Researcher: The target is MAC-inhibitory protein, or CD59, from the fish group Otophysi, and the binder is a nanobody, both numbered sequentially.

Target: MKSLFSLLLILLTIHSVNTLKCYICSSKTTNDECNLNSEECQAPFDACMTTVAKLGAVKGIVKTCSNSKVCTGAASVASMDNNGNGVQISCCTSRLCNTSGAASIKAQRWLMLLPLILLSLLIRQHT

Starting nanobody: QVQLQESGGGLVQPGGSLRLSCAASGSISSALYTGWYRQPPGKQREWVATIFNNGRIEYADSVKGRFAISRDNAKNTVYLQMNDLKPEDTAVYYCNAQSAFGPSWGQGTQVTVSS

The two are predicted to dock like this:
Amino acid sequence: MKSLFSLLLILLTIHSVNTLKCYICSSKTTNDECNLNSEECQAPFDACMTTVAKLGAVKGIVKTCSNSKVCTGAASVASMDNNGNGVQISCCTSRLCNTSGAASIKAQRWLMLLPLILLSLLIRQHT
Amino acid sequence: QVQLQESGGGLVQPGGSLRLSCAASGSISSALYTGWYRQPPGKQREWVATIFNNGRIEYADSVKGRFAISRDNAKNTVYLQMNDLKPEDTAVYYCNAQSAFGPSWGQGTQVTVSS
Repeated sequence: MKSLFSLLLILLTIHSVNTLKCYICSSKTTNDECNLNSEECQAPFDACMTTVAKLGAVKGIVKTCSNSKVCTGAASVASMDNNGNGVQISCCTSRLCNTSGAASIKAQRWLMLLPLILLSLLIRQHT
Repeated sequence: QVQLQESGGGLVQPGGSLRLSCAASGSISSALYTGWYRQPPGKQREWVATIFNNGRIEYADSVKGRFAISRDNAKNTVYLQMNDLKPEDTAVYYCNAQSAFGPSWGQGTQVTVSS
């Protein structure tokens, strides 16, 4: 009797987690503003989407529930130019996964330093 | 803000054809993508087709080869050409679009495929 009750509670909690939840916002300039509201996605939406757009001085962030095939397709055709203008789209499929909203414009310098930092640490270990 | 209005629905016999139109109040060429969804009677809404701003097109497997999506930027309209219609295609068809300001949805147009 207690084992059956525990199994029913587990099944009820599994059922409640089957719907995807996403942050929802329209045309905000900061990511913190875009993480204020969330919704359970209705069918057929099975992905969370973040759109970051920059056109000259205008910047916007949009978060929504999306269809995963549509989101993936949109992400593949979106692009930023060398000035950071254009559109970047991110897709994810876990609850509230669309927390990030900043376009990465110039992170390249920091990533190039990682091999040099790692090499210097290895040299210290051998001397 | 983009407002969308569908038209072209109706009653058609199996094997027949219809063309749906989705007219936009704002520039459709500024949308990241425009597409069609449908809701069969008593069922959940399902994805049908999408055209992206670069012209790439995707279809649901159930309509591939029978339906064709297209866009006319001069008329600010997206079309769904539906050929070889089947009773399973009976649904309310919804147009949607995504811009930098968020998603927009039309109110829907009824398509009924029946003998």

Where does it sit?

Modeller: Its CDR1 and CDR2 loops cover a target helix bearing V70, G73, A74 and V77, while its framework meets the target's A43, P44 and F45. CDR3 lies near the neighbouring strands. Every structure here, like every gain, loss or tie, is a computed estimate with no measurement behind it.

Researcher: Take L32R, Y33S, F52L and F101W. Binder L32 touches target V87, Y33 and F52 rest on the helix, and F101 grazes target S27 and V62.

Modeller: Together they are expected to hurt badly. No reliable pose emerges, perhaps because both rings on the helix disappear while a charge arrives beside a valine.

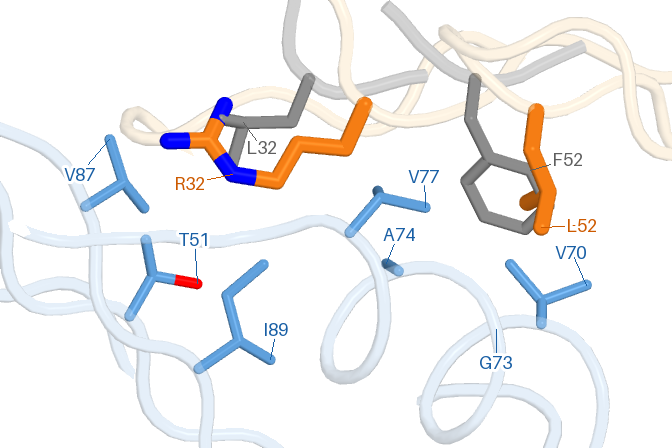
F52L and L32R near target V70, V77 and V87, with old side chains gray, new ones orange and target residues blue. The close-ups each come from a single predicted structure, whose polar contacts are dashed; only those that persist from model to model count as bonds in the text.

Researcher: What about Y33L, F52G, S99T and A100G? Besides those rings, this changes S99, which has no lasting contact, and A100, which skims target A53 and V62.

Modeller: The mutant is far less likely to bind, by the model, and cannot be placed with confidence. Glycine probably leaves the helix uncovered, though the other mutations may contribute.

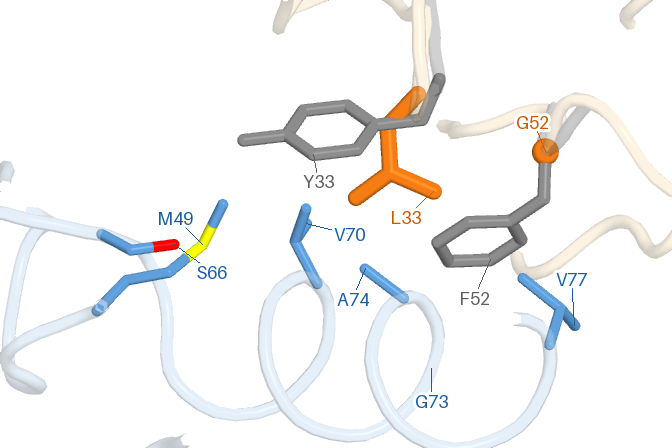
Y33L and F52G laid onto the parent's pose, by target V70, A74 and V77.

Researcher: And T50L, S99T, A100I and G102N? T50 meets target V70, and G102 just reaches target V62.

Modeller: That is expected to hurt a great deal. The pose becomes uncertain even with both rings present. Larger side chains may crowd the interface, but no single culprit stands out.

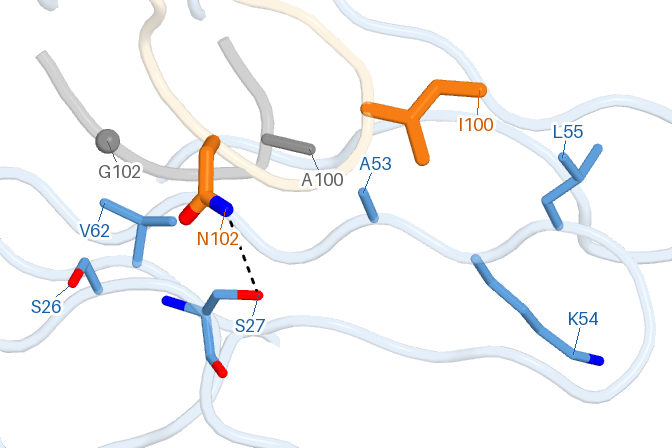
A100I and G102N near target S26, A53 and V62.

Researcher: Consider F52M, N54L, R56Q and A100P. F52 spans target V70, G73, A74 and V77, N54 touches V77, and R56 hydrogen-bonds to target S76.

Modeller: Binding becomes much less likely, by the model, with no dependable pose. Flexible methionine may be a poor substitute for a flat ring, although CDR2's other helix contacts change too.

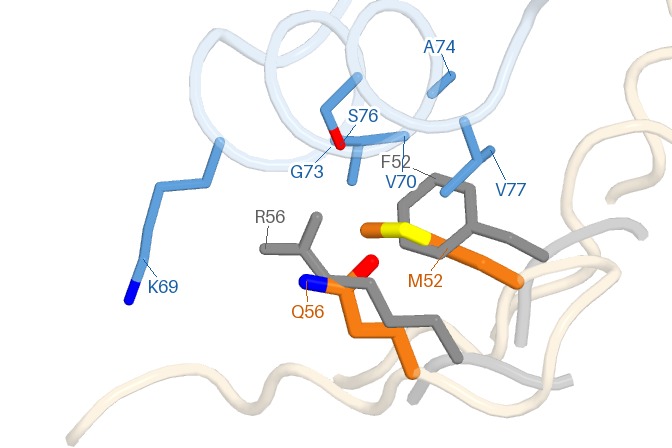
F52M and R56Q beside target V70, S76 and V77.

Researcher: How does Y33W do alone? The tyrosine lies against target V70 and A74.

Modeller: It is expected to hurt. Tryptophan keeps both partners and adds target M49, so extra contact need not mean a better fit. The contacts don't explain the loss.

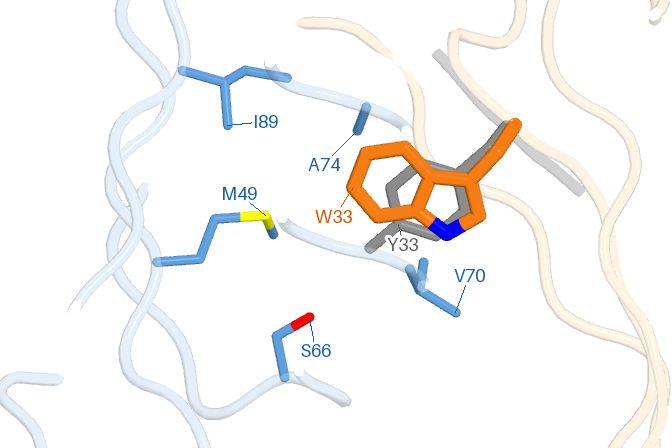
Y33W with target M49, V70 and A74.

Researcher: Suppose we combine L32D, Y33F, F101Y and G102P, at the positions touching target V87, the helix and, lightly, S27 and V62.

Modeller: The model makes this mutant less likely to bind. F33 holds the helix and reaches target M49, R56 gains target V77, and Y101 and P102 brush target S26. D32 lets go of V87, plausibly because a carboxylate suits that nonpolar patch poorly.

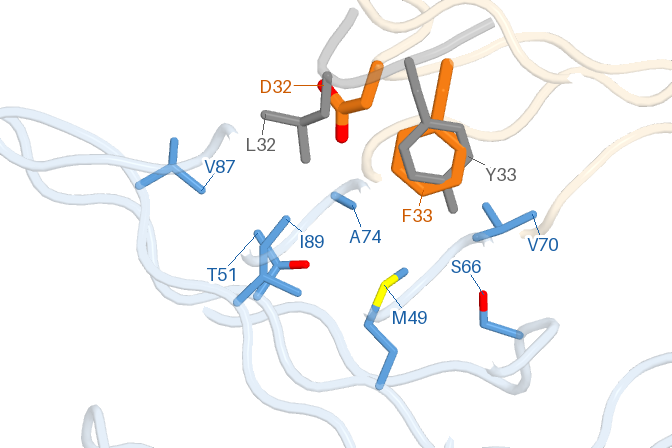
Y33F and L32D near target M49, V70 and V87.

Researcher: Then L32K, Y33S, F52I and N53R? The first three cover target V87 and the helix, and N53 only grazes target V77.

Modeller: They are expected to hurt severely, and no convincing pose remains. Losing both rings while adding charges near a greasy surface is a likely cause.

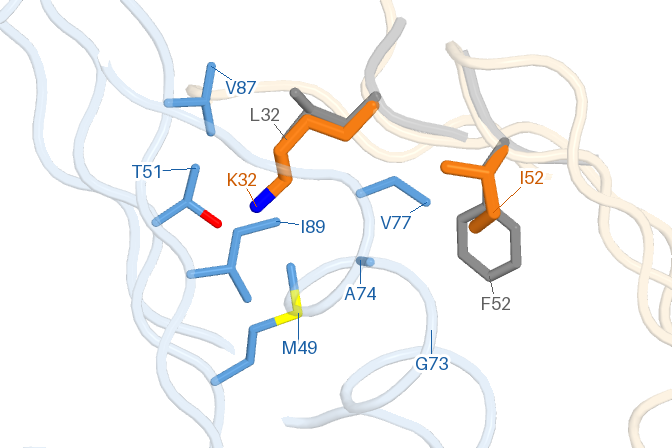
F52I and L32K laid onto the parent's pose, by target A74, V77 and V87.

Researcher: What of Y33V, N53V, S99T and G102D? Of the old residues, only Y33 has firm contacts, with target V70 and A74.

Modeller: This one is less likely to bind, by the model. V33 keeps those partners, V53 settles against target V77, and D102 hydrogen-bonds to target S26, while framework W47 loses target N67. The gains may not make up for the smaller side chain at 33.

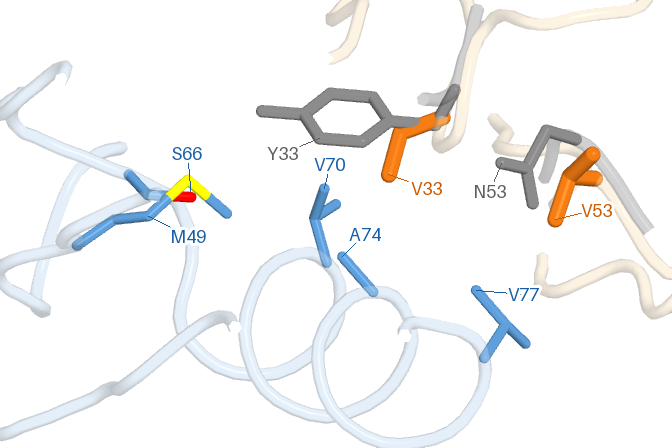
Y33V and N53V with target V70, A74 and V77.

Researcher: And Y33N, N53F, F101Y and G102Y? Y33 rests on the helix, while the others lightly touch target V77, S27 or V62.

Modeller: The set is expected to hurt. N33 hardly reaches the helix, Y101 only skims the target, and F53 and Y102 find no stable partner. Rings added at the edge apparently cannot replace the one removed.

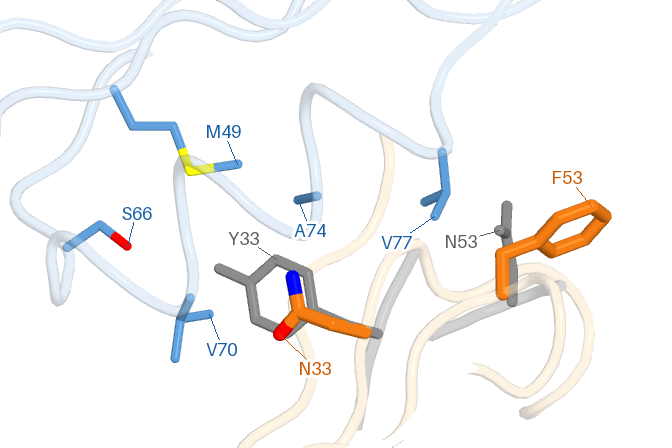
Y33N and N53F near target V70, A74 and V77.

Researcher: What does L32I do by itself? The leucine leans on target V87.

Modeller: It is expected to help, and this mutant becomes the parent sequence. I32 now meets target A74 and I89. Branching closer to the backbone probably fits the nonpolar space between helix and strand better.

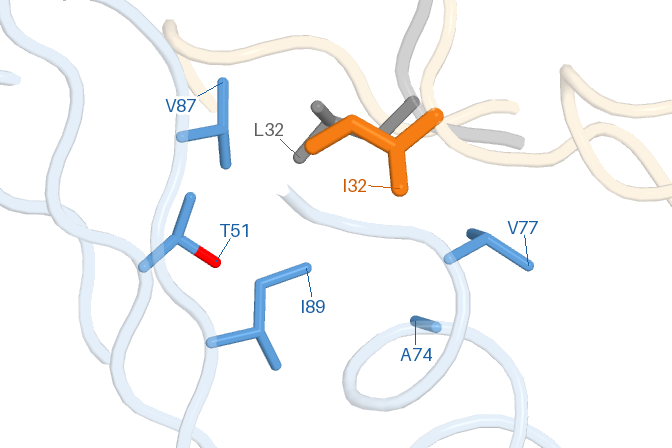
L32I among target A74, V87 and I89.

Researcher: Now A100P alone? The alanine sits loosely by target T51, A53, V62 and V87.

Modeller: It is expected to make little difference, so the parent sequence stays. P100 contacts V87 and F101 gains target A53 and G60, while binder Q98 trades its hydrogen bond to target T51 for contact with M49. These shifts may cancel.

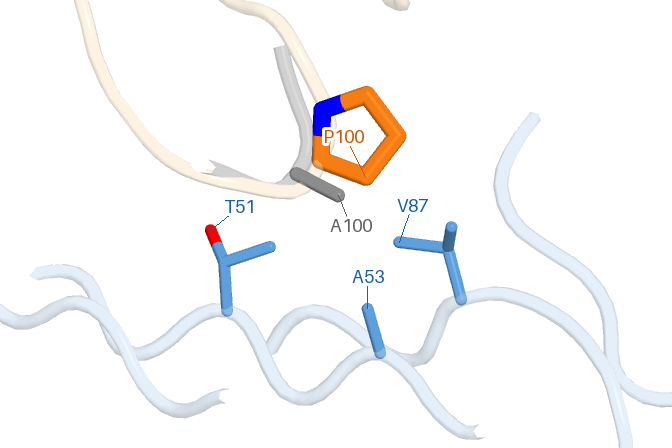
A100P beside target T51, A53 and V87.

Researcher: What if A100P comes with T34V, Q98L and P103H? T34 has no regular partner, Q98 bonds to target T51, and P103 grazes target V62.

Modeller: That mutant is more likely to bind, by the model, and all four mutations carry forward. L98 lies against target M49, P100 and I32 meet target V87, and F101 gains target A53 and a backbone hydrogen bond to target S27. V34 stays clear and H103 is marginal. Leucine may suit the methionine once proline shifts the loop, but its share isn't isolated.

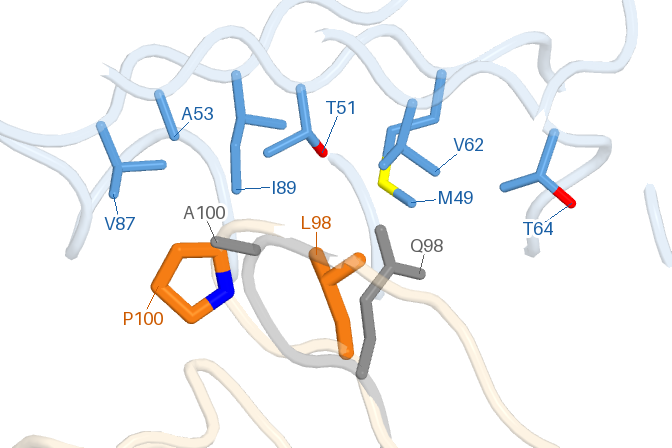
A100P and Q98L near target M49, T51 and V87.

Researcher: How about I32Q, Y33I, F52V and P100M? I32 touches target A74, V87 and I89, P100 shares V87, and the rings cover the helix.

Modeller: They are expected to hurt greatly, leaving no trustworthy pose. Disturbing the helix and strand contacts together probably removes too much nonpolar fit.

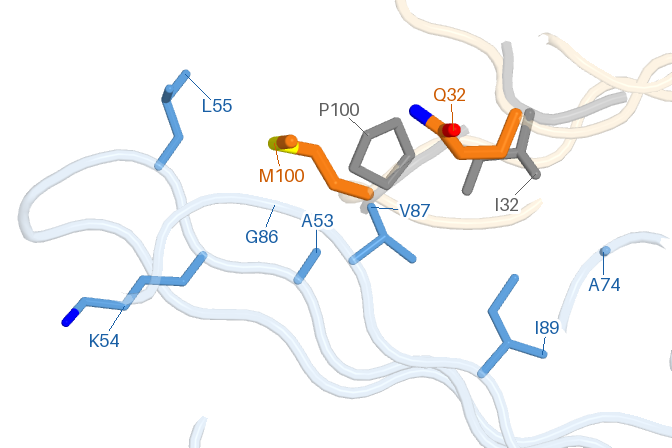
P100M and I32Q near target L55, V87 and I89.

Researcher: And I32L, F52N, R56S and L98V? These residues hold the target's V87 patch, helix face, S76 and M49, respectively.

Modeller: By the model, binding is far less likely, and the placement is uncertain. I32L undoes an earlier gain, but leucine allows a pose in the starting design, so suspicion falls more on the rest, especially the small, polar N52.

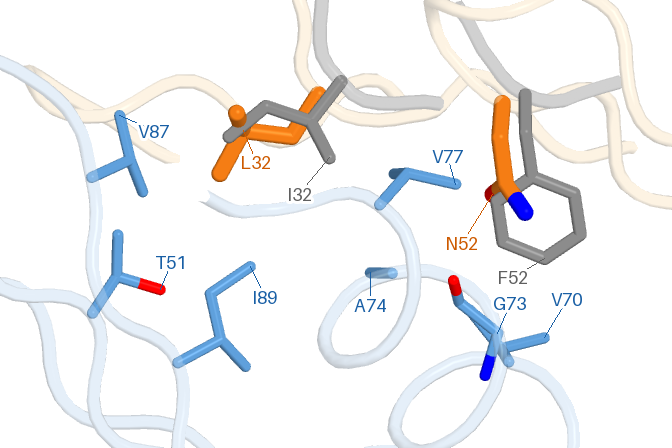
I32L and F52N by target A74, V77 and V87.

Researcher: What about just H103L? The histidine brushes target V62 and T64.

Modeller: It is expected neither to help nor to hurt appreciably, and isn't kept. L103 sits more firmly on T64, which suggests that tighter contact there counts for little.

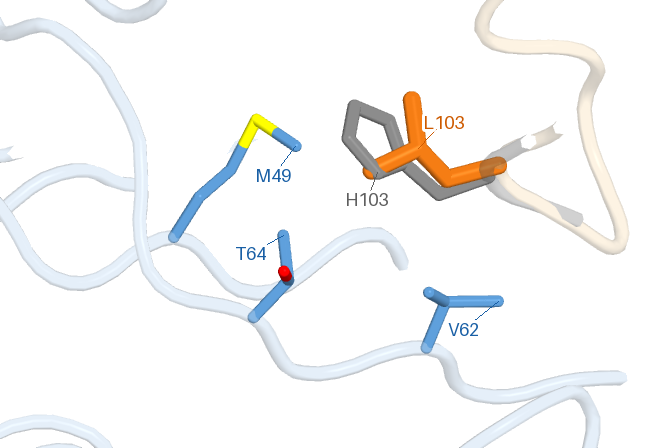
H103L with target V62 and T64.

Researcher: And just N53T, where asparagine skims target V77?

Modeller: The mutant is about as likely to bind, by the model, so N53 remains. Threonine makes fuller contact with V77, but F52 and N54 already touch that valine, perhaps leaving little to gain.

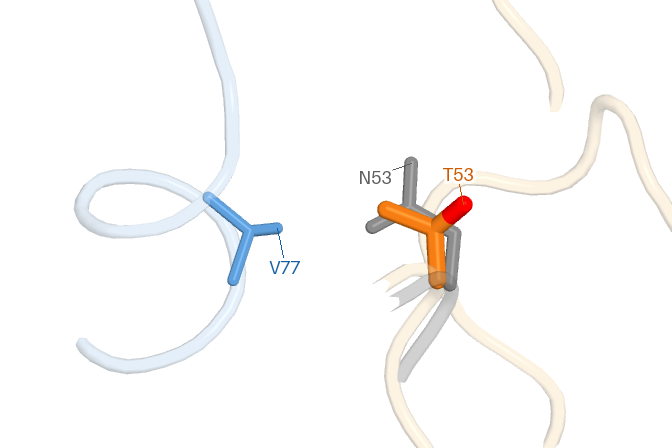
N53T beside target V77.

Researcher: Take F52Y, E58D, S99A and G102S. F52 spans the helix, E58 and S99 have no settled contact, and G102 grazes target V62.

Modeller: These are expected to help, giving a new parent sequence. Y52 keeps target G73, A74 and V77 but leaves V70, and D58 reaches target K69. A99 and S102 engage little or not at all. A preserved ring and an acid near lysine could explain the gain, though neither is tested alone.

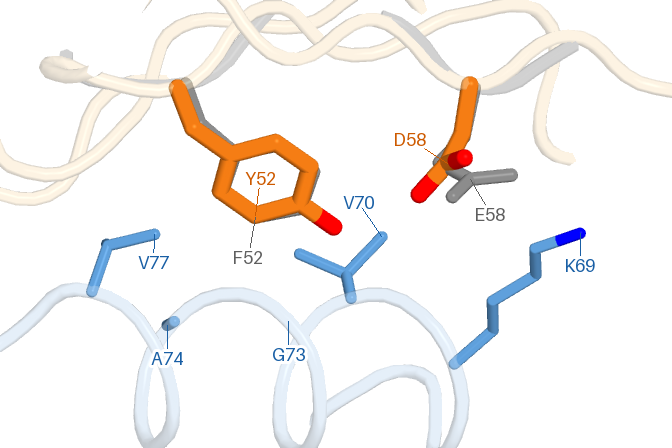
F52Y and E58D with target K69, G73 and V77.

Researcher: What about I32K, Y52K, N54M and D58E? I32 fills the patch by target I89, Y52 and N54 touch the helix, and D58 meets target K69.

Modeller: The combination is expected to hurt sharply, and no credible pose is found. Putting lysines against largely nonpolar surfaces is probably costly.

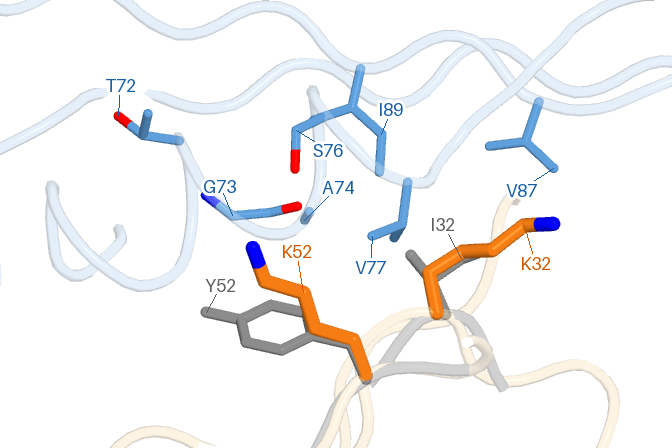
I32K and Y52K laid onto the parent's pose, near target A74, V77 and I89.

Researcher: Which design comes out best overall?

Modeller: The one carrying L32I, T34V, F52Y, E58D, Q98L, S99A, A100P, G102S and P103H. It is far more likely to bind than the start, by the model, and its predicted interface is confident.

Final nanobody: QVQLQESGGGLVQPGGSLRLSCAASGSISSAIYVGWYRQPPGKQREWVATIYNNGRIDYADSVKGRFAISRDNAKNTVYLQMNDLKPEDTAVYYCNALAPFSHSWGQGTQVTVSS

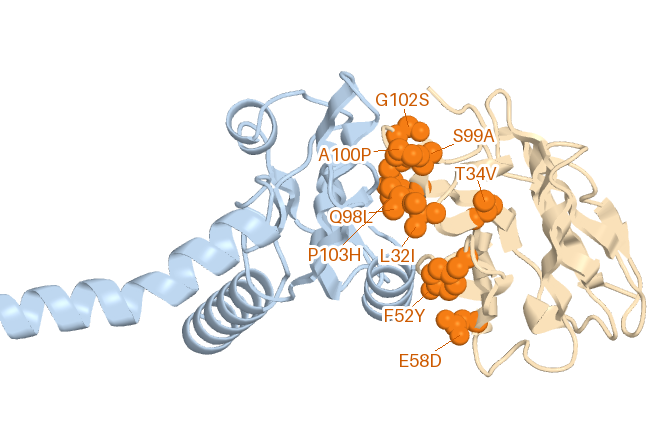
The whole final complex, target pale blue and binder pale orange, with side chains that differ from the start as orange spheres.

Researcher: So what does this target want from a binder?

Modeller: The predictions favor aromatic cover for its helix, with tyrosine at binder position 33 and tyrosine or phenylalanine at 52, flanked by T50 and N54. They favor isoleucine at 32 against target A74, V87 and I89. In CDR3, the best design puts L98 on target M49, P100 on target L55 and V87, and F101 against target A53, L55 and V58 to G60. D58 and W47 meet target K69, while framework Y37, Q44, R45 and W105, never varied, hold the target's A43 to F45 loop.

Avoid charged or polar residues at 32 and nonaromatic ones at 52, bearing in mind that this evidence comes from combined mutations. Every mutant replacing Y33 fares worse, even with tryptophan alone, and extra contact at 53 or 103 brings no clear predicted benefit.